# Mutating a minibinder against a DUF393 domain-containing protein

The target was a DUF393 domain-containing protein from Gammaproteobacteria.

Target sequence: MPAKPILFYDGECPLCRREIDHYRKVDKQSRIDWQDIFASDTTLAQYQLSHTDAMKVIHAVDSAGTLQSGAHAFVVVWQELPGYRHLATILKKLHLVGLVNRAYLVFARLRFRSRCKQGCQLPPR

Starting binder sequence: SREKEEARRALQRVHDFFMRKIDEYEREKVEEEEDEEEKEEIRREAAAAVRSLRAKFDFYVRALPES

Here is the predicted structure of the unmutated complex.
Amino acid sequence: MPAKPILFYDGECPLCRREIDHYRKVDKQSRIDWQDIFASDTTLAQYQLSHTDAMKVIHAVDSAGTLQSGAHAFVVVWQELPGYRHLATILKKLHLVGLVNRAYLVFARLRFRSRCKQGCQLPPR
Amino acid sequence: SREKEEARRALQRVHDFFMRKIDEYEREKVEEEEDEEEKEEIRREAAAAVRSLRAKFDFYVRALPES
Repeated sequence: MPAKPILFYDGECPLCRREIDHYRKVDKQSRIDWQDIFASDTTLAQYQLSHTDAMKVIHAVDSAGTLQSGAHAFVVVWQELPGYRHLATILKKLHLVGLVNRAYLVFARLRFRSRCKQGCQLPPR
Repeated sequence: SREKEEARRALQRVHDFFMRKIDEYEREKVEEEEDEEEKEEIRREAAAAVRSLRAKFDFYVRALPES
């Protein structure tokens, strides 16, 4: 089990990095282990996560060692961040995380298609 | 672009839906609570959730594909 939650991000996607950089600035106590999928082959293999899967949908490992994806991965992160943890709490109490996940998956599919129009390769090296 | 504007409107509708849900949660919990200090705590928590949701919406609008 990890010492702290892990967030896998696509370091080759500038728009993805902007959101992650924002969260990293909020994470002043370093409560999240931020892993660029293109620099984390050993950790990805440990959780049986391919580069393609991680590029299509965001993934995180929670404090119990369980791999989460989509909105559930964001909830793992938000729970550790000031301000954002209240959004996570409310969505969980209202049983709306699944609905958020459905909305996210539509957006993620569109973003992945746009990201890969120009010769996306797996892995890029 | 037209595609970006359509996507932005869809994101706005989703954002507005979750904003309404946070507001409904706040009203329900405040009405259940009798202690004024606990009511204010609930209001502060909801306000923080609203700010976080707006920040997420802004990132998604900026991330919209041009095509």

All structures and effects on binding described here were computed predictions, not measurements.

## 1. Candidate A48->I

The first mutation enlarged A48 in helix 2 of the starting binder. This initial baseline had no reliable placement on the target, so the alanine's contacts were unknown. With A48->I built in, the binder was predicted to be a looser partner, and the mutation was dropped. Its placement remained uncertain, leaving no structural explanation.

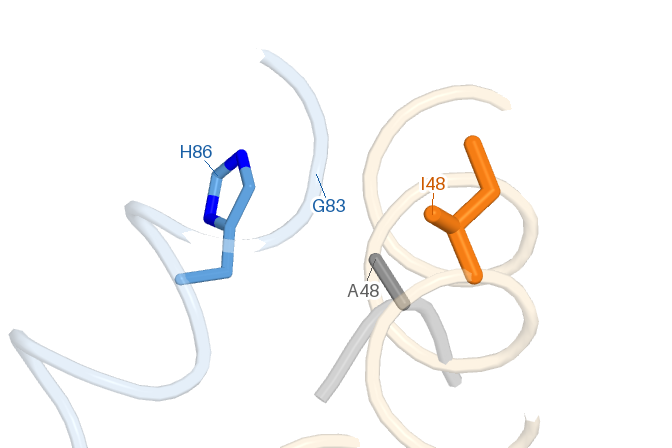
A48->I is shown with target G83 and H86, with the old side chain gray, the new one orange and target residues blue. Throughout, dashed lines are the polar contacts of just the one model drawn; some don't hold up in repeat predictions, and the text doesn't count them.

## 2. Candidate K56->Q

Binder K56, also in helix 2 and without assignable contacts, became a neutral, polar glutamine. Taken alone, this variant was expected to bind less tightly than the baseline and was set aside. Removing the charge did not settle the binder on the target.

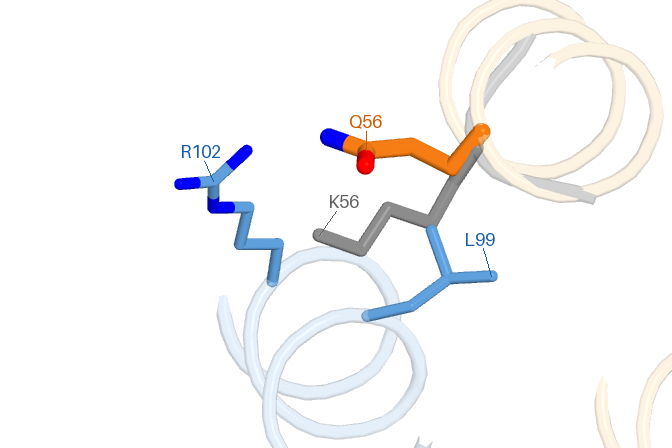
K56->Q is shown with target L99 and R102, with the old binder overlaid on the new pose.

## 3. Candidate L53->F

An aromatic ring replaced the aliphatic side chain of binder L53 in helix 2, whose partners were likewise unknown. In the model, L53->F appeared to leave binding no better or worse, so leucine stayed. The complex was still too uncertain to interpret.

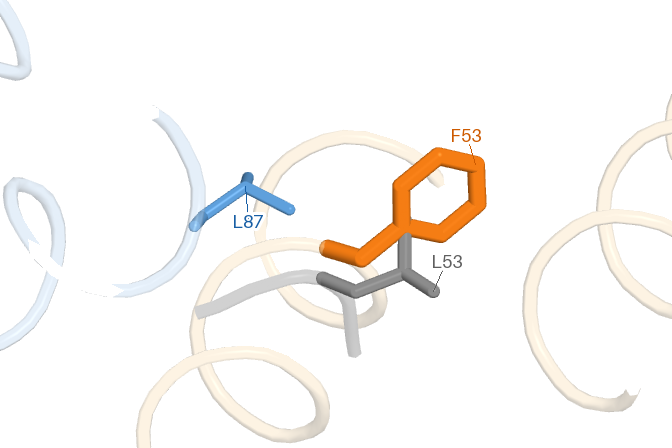
L53->F is shown with target L87.

## 4. Candidate A49->Y

Binder A49, another helix 2 residue with undefined contacts, became a much larger tyrosine. In silico, A49->Y lowered affinity, and it was discarded. No dependable arrangement emerged to show why.

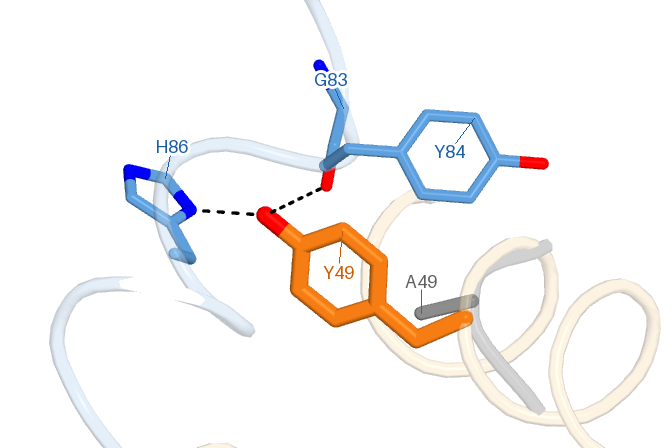
A49->Y is shown with target G83, Y84 and H86, with the old binder overlaid on the new pose.

## 5. Candidate K56->F

Binder K56, its contacts still undefined, was next changed to phenylalanine. The predicted verdict was a greatly improved binder, which became the baseline.

The binder now adopted a well-defined position, with F56 against target F74 and W78. An aromatic, nonpolar side chain probably suited these rings better than a charged one. Since glutamine had also removed the charge yet fared worse, the gain seemed to come from what phenylalanine added.

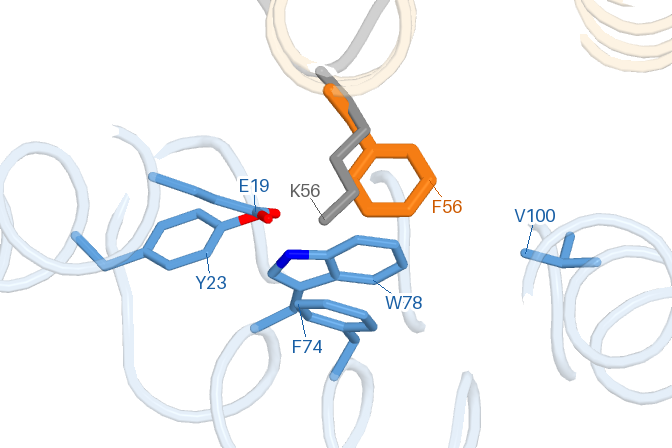
K56->F is shown with target E19, Y23, F74, W78 and V100.

## 6. Candidate A63->Y

Near the end of helix 2, binder A63 rested against target L15. For this binder, A63->Y was modelled as binding-neutral and was not kept. Tyrosine retained L15 and also reached target R18, but the extra contact brought no evident benefit.

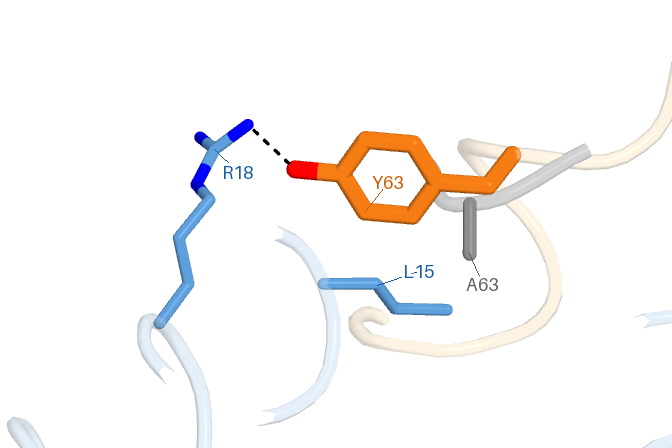
A63->Y is shown with target L15 and R18.

## 7. Candidate A55->W

Binder A55 in helix 2 only grazed target Y84. With tryptophan engineered in, the binder was predicted to be an essentially unchanged partner, and the baseline stood. W55 lay against target E19 and H22, while binder S52 lost its hydrogen bond to the backbone of target Y84. The gain and loss may have cancelled.

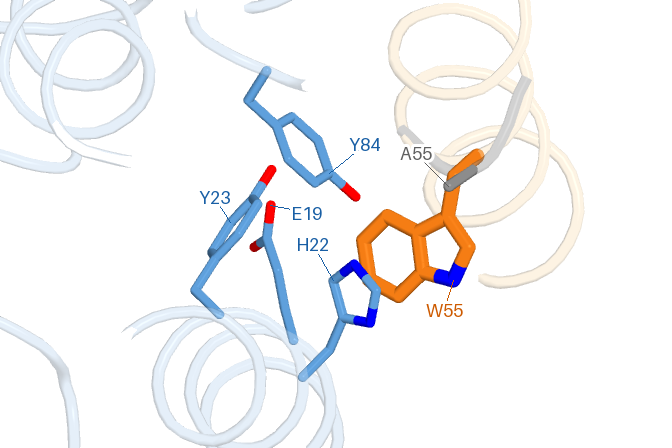
A55->W is shown with target E19, H22, Y23 and Y84.

## 8. Candidate K21->W

In helix 1, binder K21 leaned on target L96. The K21->W variant was expected to bind far less tightly than the baseline and was rejected. The binder could no longer be placed reliably. Lysine's slender, flexible chain may have fitted beside the leucine where a rigid indole could not.

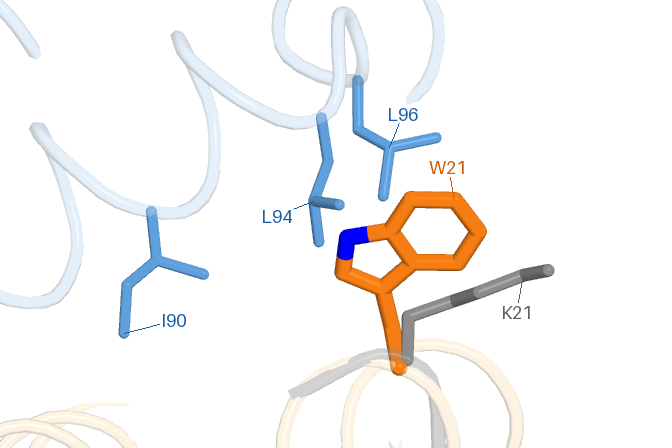
K21->W is shown with target I90, L94 and L96, with the variant overlaid on the earlier design's pose.

## 9. Candidate F59->Q

The ring of binder F59 in helix 2 lay against target R18 and E19. In the model, F59->Q left the design much worse at binding, so phenylalanine was retained. The variant had no well-defined binding mode. Charged residues have nonpolar stems, and the ring probably covered these better than glutamine could.

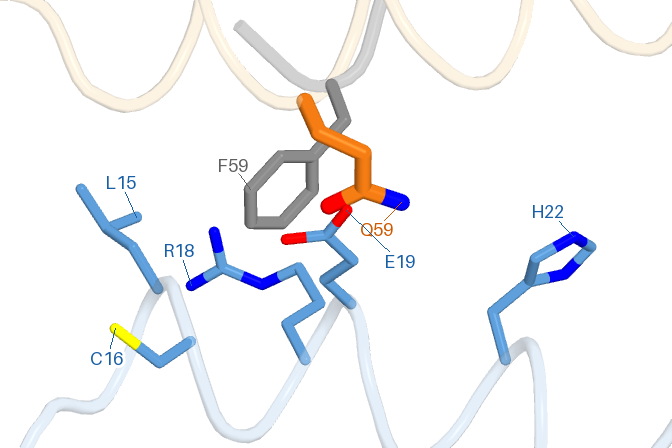
F59->Q is shown with target L15, C16, R18, E19 and H22.

## 10. Candidate S67->L

S67, in the binder's C-terminal loop, made no consistent contact with the target. In silico, S67->L raised affinity greatly, and it joined K56->F in the baseline.

Leucine nestled against target F107, L110, R111 and S114. Elsewhere, binder E3 met target L110, binder F56 reached target V100, and binder E66 formed a salt bridge with target R18. A hydrophobic anchor at the terminus may have seated the whole binder more closely.

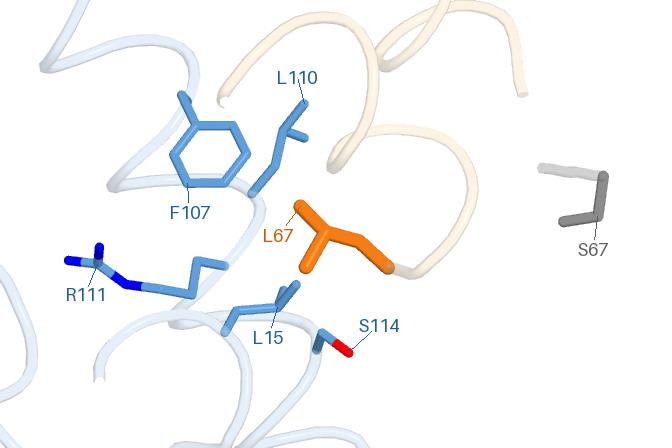
S67->L is shown with target L15, F107, L110, R111 and S114, with the old binder overlaid on the new pose.

## 11. Candidate A46->G

This mutation removed the methyl group of binder A46, a helix 2 residue that just brushed target I90. The computed verdict was an equivalent binder, and alanine stayed. Glycine made no lasting target contact, suggesting that the original touch had contributed little.

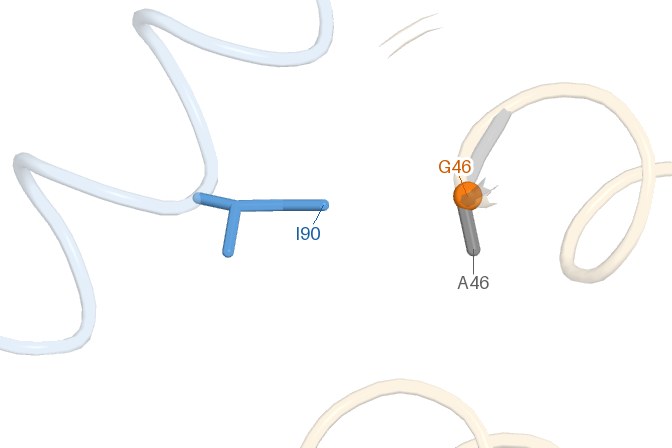
A46->G is shown with target I90.

## 12. Candidate A49->L

In the current baseline, binder A49 sat against target H86 and L87. A49->L was predicted to hinder binding severely and was dropped. The binder's position became uncertain again. Together with the earlier tyrosine result, this suggested that helix 2 approached the target too closely here to admit a large side chain.

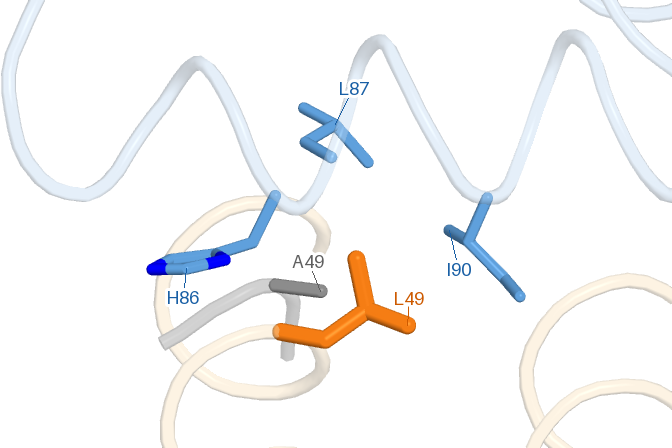
A49->L is shown with target H86, L87 and I90.

## 13. Candidate E45->I

Binder E45 in helix 2 touched target H86. With isoleucine in its place, the binder was predicted to hold the target about as tightly, so the baseline was kept. I45 touched the same histidine, implying that this contact did not require a negative charge.

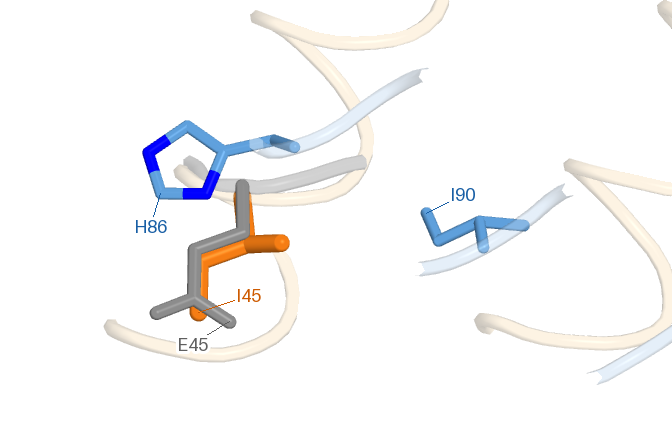
E45->I is shown with target H86 and I90.

## 14. Candidate E66->K

This mutation reversed the charge of binder E66, which formed a salt bridge from the end of helix 2 to target R18. The variant was expected to bind about as tightly as the baseline and was not adopted. Lysine put a positive charge near R18, so the contacts did not explain the tolerance. Solvent may have screened both the attraction and the repulsion.

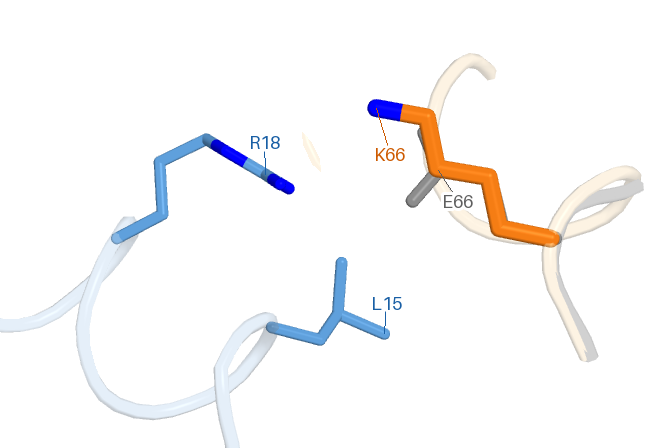
E66->K is shown with target L15 and R18.

## 15. Candidate Y60->L

Binder Y60 in helix 2 hydrogen-bonded to target E19 and pressed against E19, Y104 and F107. In the model, Y60->L left binding much weaker, and tyrosine was retained.

Leucine kept only F107. Binder V14, F17 and F59 also lost their respective contacts with target A103, L96 and R18. Tyrosine apparently helped seat both helices, although this mutation could not separate the role of its ring from that of its hydroxyl.

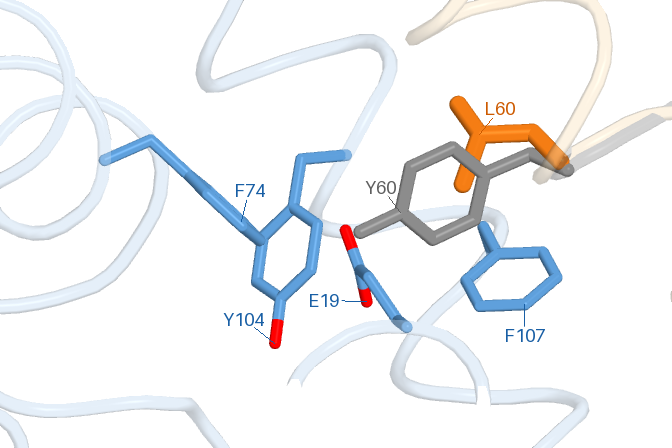
Y60->L is shown with target E19, F74, Y104 and F107.

## 16. Candidate A10->F

Binder A10 in helix 1 had no persistent partner on the target. In silico, A10->F raised affinity, and it was carried into the baseline. The ring reached target A103 and V106, probably spanning a gap to nonpolar surface that alanine was too short to cover.

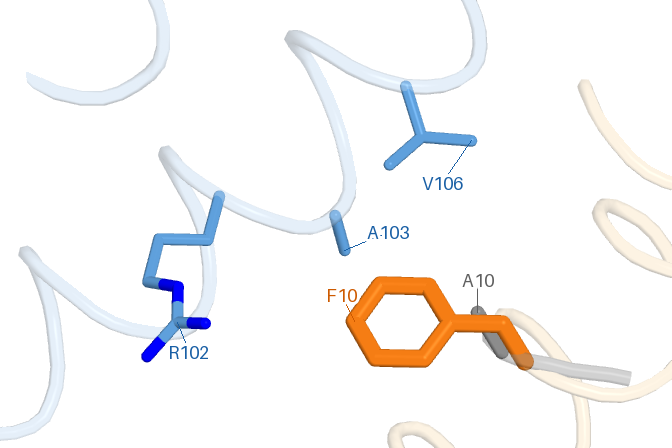
A10->F is shown with target R102, A103 and V106.

## 17. Candidate Y25->W

Further along helix 1, binder Y25 lay against target I90, K93 and L94. The predicted verdict on Y25->W was an equivalent binder, so tyrosine stayed. Tryptophan kept I90 and L94 but lost K93, suggesting that either aromatic group covered the hydrophobic pair adequately.

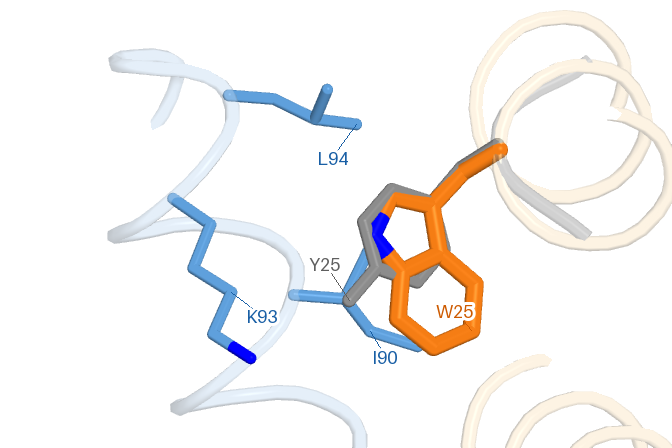
Y25->W is shown with target I90, K93 and L94.

## What the target wants from a binder

The best design carried A10->F + K56->F + S67->L. It was predicted to bind far better than the start, through a confidently modelled interface.

Final binder sequence: SREKEEARRFLQRVHDFFMRKIDEYEREKVEEEEDEEEKEEIRREAAAAVRSLRAFFDFYVRALPEL

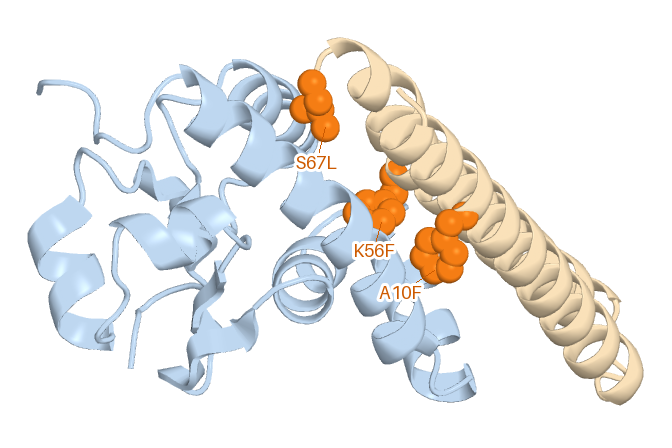
The final complex is shown with the target pale blue, the binder pale orange and side chains that differ from the start as orange spheres.

The predictions favored hydrophobic side chains matched to particular patches on the target's helices. The largest gains came from aromatic binder F56, against target F74, W78 and V100, and aliphatic binder L67, against the patch around target F107 and L110. Binder F10 added a smaller gain at target A103 and V106. The predictions also favored keeping binder F59 over target R18 and E19, and binder Y60, which combined aromatic packing with a hydrogen bond to target E19.

The changes to avoid in the binder were bulky residues at position 49, tryptophan at 21, lysine or glutamine at 56, glutamine at 59 and leucine at 60. Isoleucine at 48 was also disfavored, though it was tested only before the binder had a defined placement. Larger aromatics at binder positions 25, 55 and 63, glycine at 46, and charge changes at 45 and 66 made little predicted difference.